Our target is a transcriptional regulator of the HxlR family, with this sequence: MENKVINGFQIVQDLIKLRWVPEILKSIQLGNQRYSEILTSIPYISHTELNRKLSILIEKKVIEKRTNGTNTYYSLLNFGKDLVHIFNHLEDIEEKYFQTS

And we start from this minibinder of 84 residues: EEELERAYEEAIEEAERRAEEYAERVRRSGGEDDEEEFQSALRSAYESVVSALPRAGEPSREMRWTAILVVTLLFESARRRAAQ

In silico complex, binder last:
Amino acid sequence: MENKVINGFQIVQDLIKLRWVPEILKSIQLGNQRYSEILTSIPYISHTELNRKLSILIEKKVIEKRTNGTNTYYSLLNFGKDLVHIFNHLEDIEEKYFQTS
Amino acid sequence: EEELERAYEEAIEEAERRAEEYAERVRRSGGEDDEEEFQSALRSAYESVVSALPRAGEPSREMRWTAILVVTLLFESARRRAAQ
């Protein structure tokens, strides 16, 4: 039972360590569901990095990849929606406490 | 960077002490805690971390977010253990 709680927090910690993950999830939340839209929305991210991070996020069941005919798009799963909420809260706390002069 | 990492470790240790102090107060109250008191103690721990890291260097977003997350976890765990 305690392993379940620890695993959830460890997954969030692991995702915070991965470059681009908060930006990718926020981009999808904002409506950028296609690969090219996500890529364009994040300055300086490479195809290699985006592909790698999308694969990780699918494996951890944060996002899903859906296909409609030849169109591929990504959407947040419930865990992904929760993660975006957590990251927004962390950003708010960060702004409140770390960026005040 | 080594000074920053040490400051991070010390800040987390302080947050652990604060979380345990909070847990002791809840236990003395028979296991019932007050949401406002919890949020106040948690806020104070965030402020403690904020004071420590910038004096030692420039913490990355990863470090700042990790610290906030760990502090939150410490307090949520402490309140659960103390309440039941």

Let's look at the site. It is mostly helical, and it brings together both ends of the target chain: Phe9, Val12, Ile16 and Pro22 from the first part, and Phe87, Leu90, Ile93, Tyr97 and Phe98 from the last. Among these largely hydrophobic side chains the target also presents charges, including Lys17, Glu23 and Glu94. The binder meets this surface with its second and third helices.

Keep in mind that every structure and binding outcome here is computed, and none is measured. Each variant is built on, and compared with, the best design so far, which I'll call the parent sequence. Mutations are always in the binder.

We begin in helix 2 with Glu47→Arg, which ranks about the same as the parent sequence. The glutamate rests against the target's Tyr97, while the arginine only grazes it. Neither that contact nor the sign of the charge seems to matter much, and Glu47 stays.

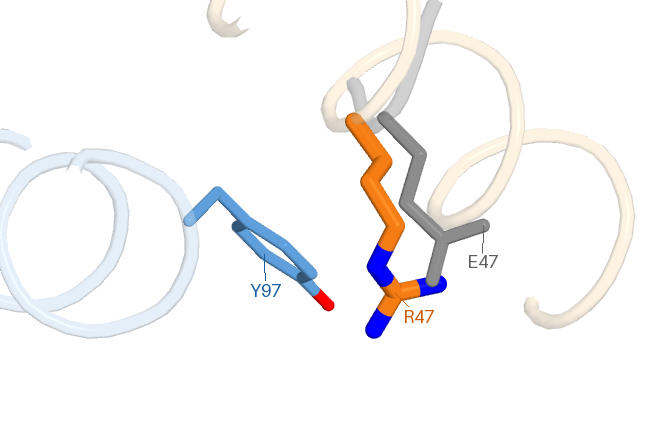
Glu47→Arg beside the target's Tyr97, with the old side chain in gray, the new one in orange and the target residue in blue. The close-ups each come from a single predicted structure, whose polar contacts are dashed; the text goes by what most predictions agree on, which may be fewer bonds.

One turn along the helix comes Val50→Ala, and this variant ranks far better. Valine and alanine both sit against the target's Tyr97 and Phe98, so the contacts alone don't explain the gain. My inference is that space is tight, and a methyl group lets the helix settle against the rings more comfortably than a branched side chain does. Alanine is also the better helix former. Ala50 goes into the parent sequence.

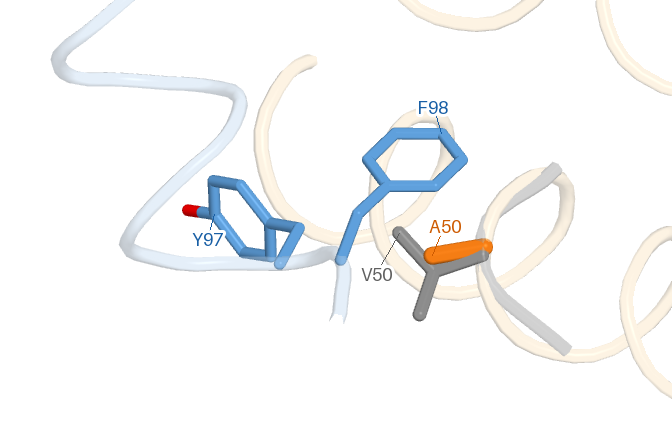
Val50→Ala with the target's Tyr97 and Phe98.

Still in helix 2, Tyr46→Ile ranks worse. Tyrosine spans the target's Ile93 and Tyr97, whereas isoleucine reaches only Tyr97. Helix 3 feels the change too: binder Thr66 and Leu69 pick up target Gln13 and Ile16, respectively, while binder Ile68 loses target Glu94. Position 46 probably benefits from the reach of an aromatic ring, and we keep the tyrosine.

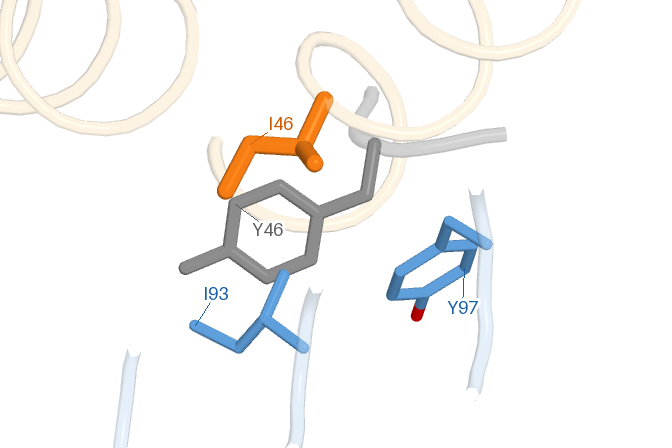
Tyr46→Ile alongside Ile93 and Tyr97 of the target.

Now to helix 3, where Arg64→Leu ranks far worse. The arginine lies against the target's Glu94 and Phe98 and forms a salt bridge with that glutamate. Leucine preserves the packing but has no charge to offer. Binder Arg61 now pairs with Glu94, and binder Val49 meets Phe98, yet these evidently don't compensate. That points to the salt bridge from position 64 itself, and Arg64 remains.

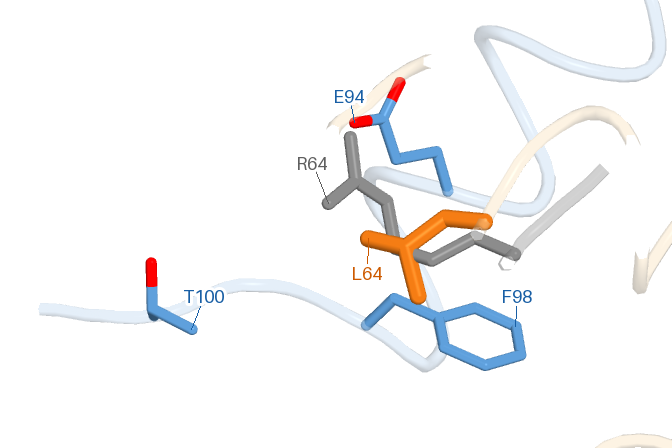
Arg64→Leu among the target's Glu94, Phe98 and Thr100.

With Leu69→Met, further along helix 3, the ranking hardly moves. In the current parent sequence, leucine touches the target's Phe9 and Val12. The longer, more flexible methionine keeps these and extends to target Ile16 and Leu90. Notice that touching more of the target need not improve predicted binding. The mutation isn't carried forward.

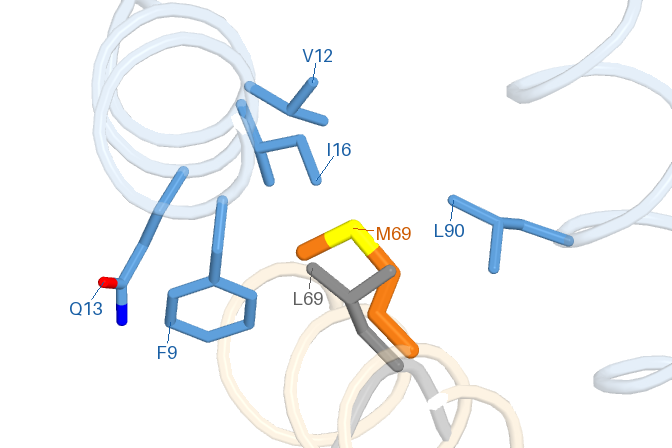
Leu69→Met surrounded by target residues Phe9, Val12, Gln13, Ile16 and Leu90.

Back at position 64, Arg64→Trp gives a variant that ranks far worse. Its placement on the target is uncertain, so I can't describe new contacts. Tryptophan cannot reproduce the arginine's salt bridge to target Glu94, and its rigid rings may be hard to fit beside target Phe98. We stay with arginine.

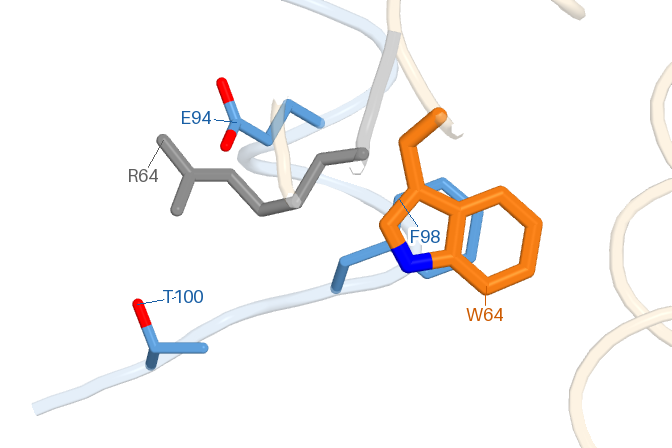
Arg64→Trp near Glu94, Phe98 and Thr100 on the target.

Take Leu69→Val next: it ranks far worse and is dropped. Valine still meets the target's Phe9, but trades target Val12 for Leu90. Since methionine is tolerated here, hydrophobicity alone seems insufficient. A plausible reading is that the side chain must be long enough to reach Val12, and that valine's branching next to the backbone suits the helix less well.

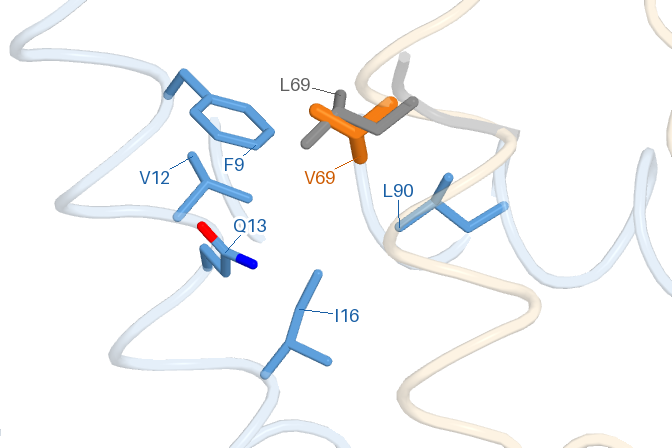
Leu69→Val with the target's Phe9, Val12, Gln13, Ile16 and Leu90.

Near the start of helix 3, Glu62→Leu ranks worse than the parent sequence. Either side chain lies against the target's Ile16 and Lys17, although in the variant binder Leu69 loses touch with target Val12. That loss may contribute, as may removing a negative charge near the lysine, even though no salt bridge is modelled there. Glu62 is retained.

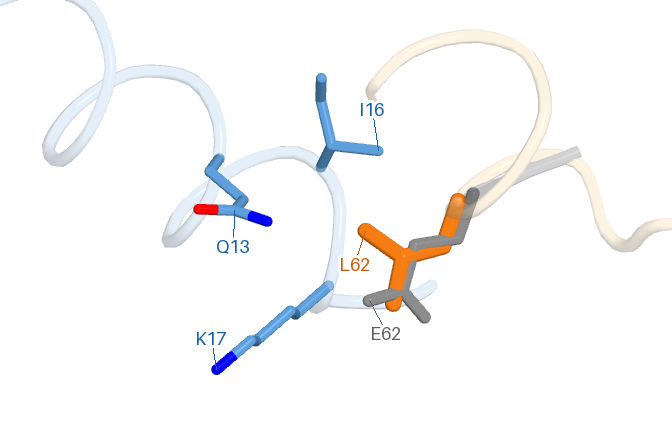
Glu62→Leu next to target residues Gln13, Ile16 and Lys17.

Our next variant combines Arg43→Ile in helix 2 with Trp65→Arg and Val70→Leu in helix 3. It ranks far worse, and no reliable arrangement of the complex emerges. In the parent sequence, Arg43 leans on target Tyr97, Val70 just brushes target Phe9, and Trp65 sits in a broad, largely hydrophobic patch. I suspect the loss of the tryptophan most, but this variant can't separate the mutations. None is kept.

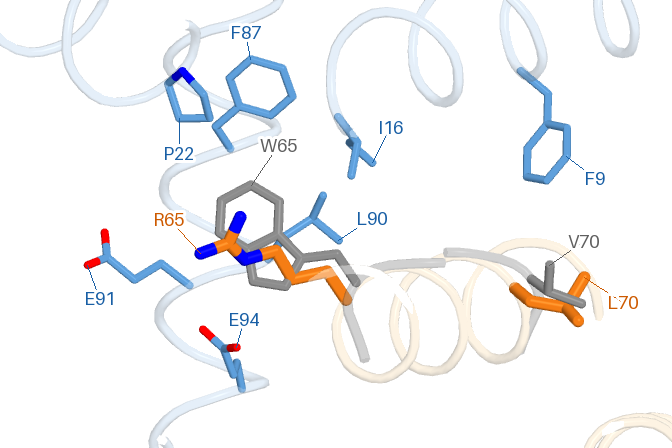
Trp65→Arg and Val70→Leu, overlaid on the parent sequence's pose, with target residues including Phe9, Ile16, Phe87, Leu90 and Glu94.

In the loop before helix 3, Glu58→Gln leaves the ranking essentially unchanged. The glutamate makes only glancing contact with the target's last residue, Ser101, and the neutral glutamine has no lasting partner on the target. This looks like a peripheral position, and the parent sequence stands.

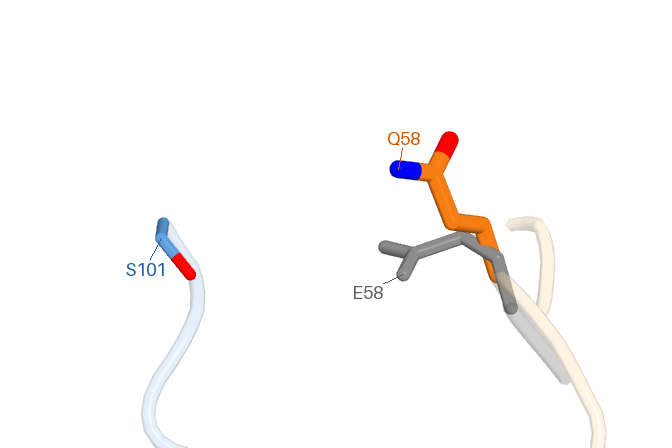
Glu58→Gln and the target's Ser101.

Now consider Tyr46→Glu, Ala50→Val and Arg64→Leu together, across both contacting helices. The variant ranks far worse and can't be placed on the target with confidence. It replaces the ring against target Ile93 and Tyr97 with a charge, restores bulk beside target Phe98, and removes the arginine that pairs with target Glu94. We've seen valine at 50 and leucine at 64 each do poorly, so we learn little about the glutamate. We set all three aside.

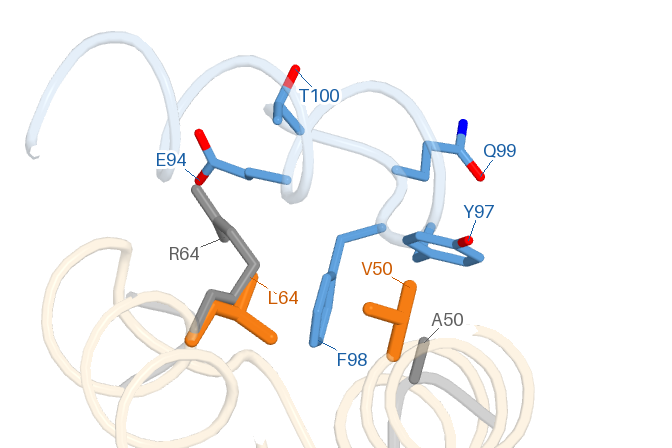
Arg64→Leu and Ala50→Val, superimposed on the parent sequence's pose, with the target's Glu94, Tyr97, Phe98, Gln99 and Thr100.

For Arg61→Met, early in helix 3, the ranking is far worse. Arginine forms a salt bridge with the target's Glu23, while methionine merely skims that residue and target Glu94. Methionine offers much of arginine's length and flexibility, so the missing positive charge is the likely cause. Arg61 keeps its place.

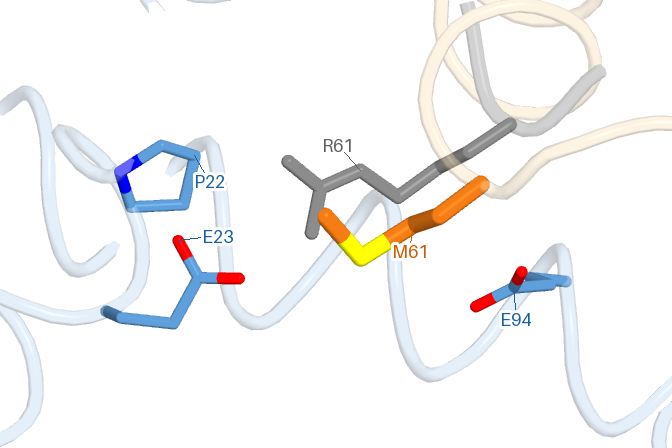
Arg61→Met with Pro22, Glu23 and Glu94 of the target.

Returning to helix 2, Glu47→Asp ranks about level with the parent sequence. Aspartate is one carbon shorter, but has the same charge and still rests on the target's Tyr97. Together with the arginine result, this suggests a permissive position, at least for charged side chains. We continue with glutamate.

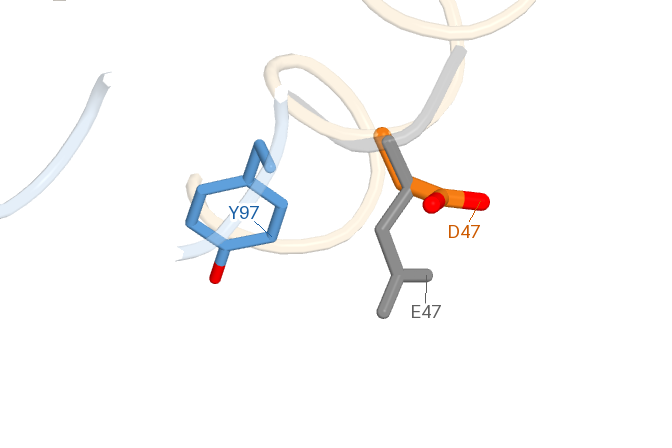
Glu47→Asp beside Tyr97 of the target.

Then we have Glu1→Ser at the N-terminus, Tyr46→Trp in helix 2 and Ser77→Leu in helix 3. This combination ranks better. Position 1 has no persistent target contact before or after. Trp46 covers the target's Ile93 and Tyr97, as tyrosine does, with a larger ring system. Leu77 reaches target Glu2 and Ile6, where serine has no stable contact. Meanwhile, binder Arg81 gains a salt bridge to Glu2, and binder Arg43 lets go of Tyr97.

So the interface spreads toward the target's N-terminus. That extension could be responsible, or the larger ring, or both, but we can't assign the credit. All three mutations enter the parent sequence.

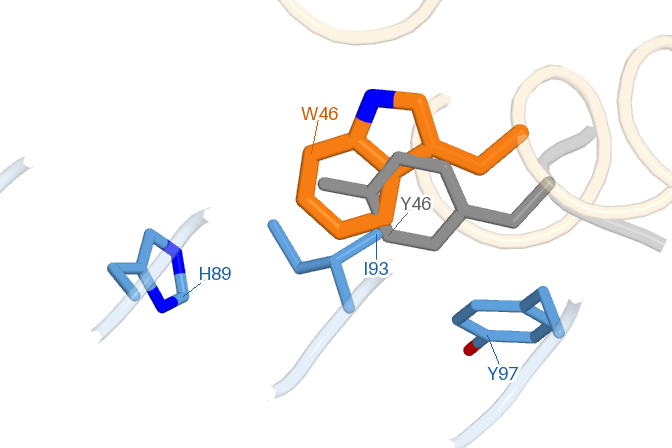
Tyr46→Trp with the target's His89, Ile93 and Tyr97.

On this new background, Arg64→Leu again ranks far worse and is rejected. Leucine keeps target Phe98 but loses both the packing and the salt bridge with target Glu94. Binder Arg61 switches to Glu94, giving up target Glu23. Binder Ile68 also loses Glu94, while binder Val49 gains Phe98. Apparently each of these target glutamates is best served by its own arginine.

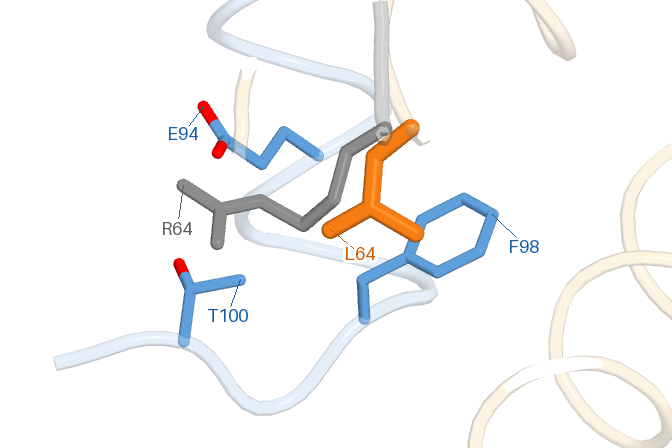
Arg64→Leu beside target residues Glu94, Phe98 and Thr100.

Within helix 3, combining Arg64→Tyr, Trp65→Leu and Leu73→Ile yields a variant that ranks far worse, with no dependable binding geometry. Tyrosine can't supply the salt bridge to target Glu94, leucine lacks tryptophan's broad surface and side-chain hydrogen bond donor, and isoleucine reshapes the side chain that faces target Phe9. Any of these could contribute, and the parent sequence is unchanged.

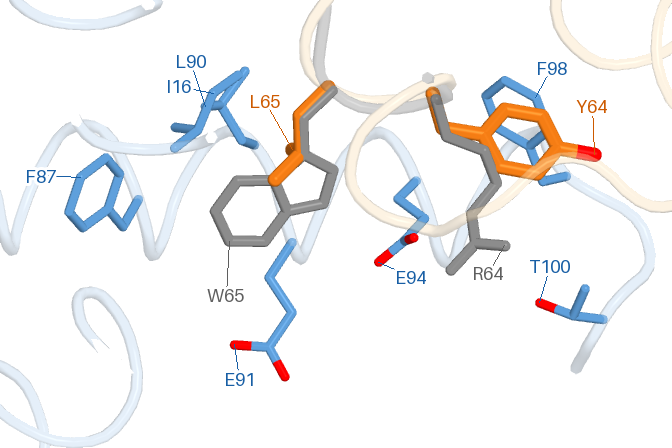
Trp65→Leu and Arg64→Tyr, laid over the parent sequence's pose, with target residues including Ile16, Phe87, Leu90, Glu94 and Phe98.

In the middle of helix 3, Thr72→Asp ranks better. Threonine makes no consistent contact with the target, whereas aspartate forms a hydrogen bond to its His89. Binder Trp46 now leans on that histidine too. A carboxylate is a good acceptor for a histidine ring's NH, so the gain plausibly comes from drawing His89 into the interface. We carry Asp72 forward.

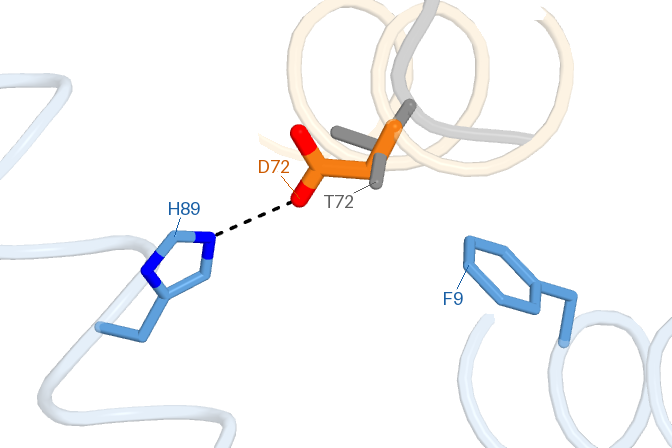
Thr72→Asp with Phe9 and His89 of the target.

Now Trp65→Arg by itself: the variant ranks far worse, and its position on the target is unresolved. In the parent sequence, this helix 3 tryptophan nestles among the target's Ile16, Pro22, Phe87, Leu90, Glu91 and Glu94, with a hydrogen bond to Glu94. You might expect arginine to like those glutamates, but it presumably can't replace a broad ring against the nonpolar residues. This mutation alone could therefore account for the earlier combination that contains it. Trp65 stays.

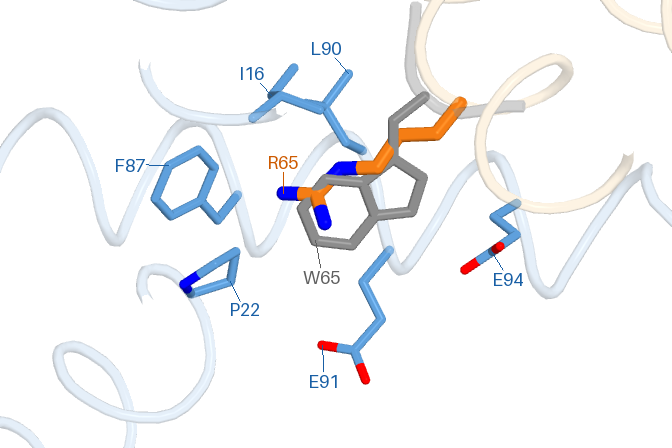
Trp65→Arg, overlaid on the parent sequence's pose, among the target's Ile16, Pro22, Phe87, Leu90, Glu91 and Glu94.

That leaves the best design overall, carrying Glu1→Ser, Tyr46→Trp, Val50→Ala, Thr72→Asp and Ser77→Leu. It ranks far better than the starting design, and its interface is predicted with confidence.

Here is its sequence: SEELERAYEEAIEEAERRAEEYAERVRRSGGEDDEEEFQSALRSAWESVASALPRAGEPSREMRWTAILVVDLLFELARRRAAQ

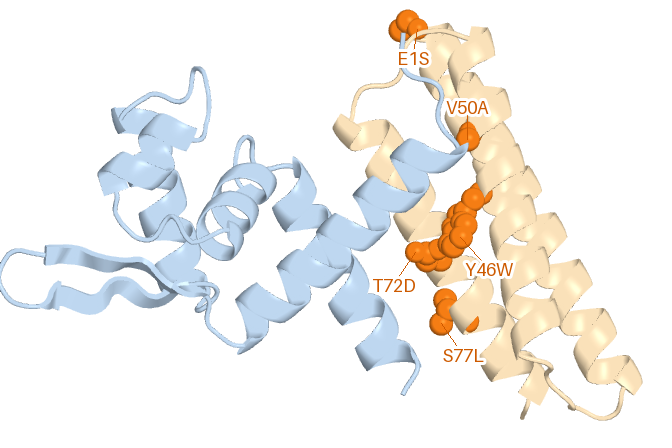
The whole final complex, with the target in pale blue, the binder in pale orange and the side chains that differ from the start as orange spheres.

So what does this target want from a binder? The predictions favor a helix with tryptophan at 65, set among the target's Ile16, Pro22, Phe87 and Leu90, and arginines at 61 and 64 to pair with target Glu23 and Glu94. Binder Ile68 and Leu73 continue the hydrophobic face, though neither is tested alone. Position 69 takes leucine or methionine, reaching target Phe9 and Val12. Glutamate is preferred to leucine at 62, near target Lys17, and aspartate at 72 adds a hydrogen bond to target His89.

On the neighboring helix, the predictions favor a small alanine at 50, against target Tyr97 and Phe98, and an aromatic ring at 46, across target Ile93 and Tyr97. Tryptophan at 46 and leucine at 77, along with the salt bridge from binder Arg81 to target Glu2, are supported only as part of a combination. Binder positions 47 and 58 tolerate the changes we've seen.

For predicted binding, the things to avoid are uncharged replacements for Arg61 or Arg64, arginine in place of Trp65, valine at 50 or 69, and isoleucine at 46. Hydrophobic as much of this site is, the predictions favor a binder that fits its shape and also answers its charges.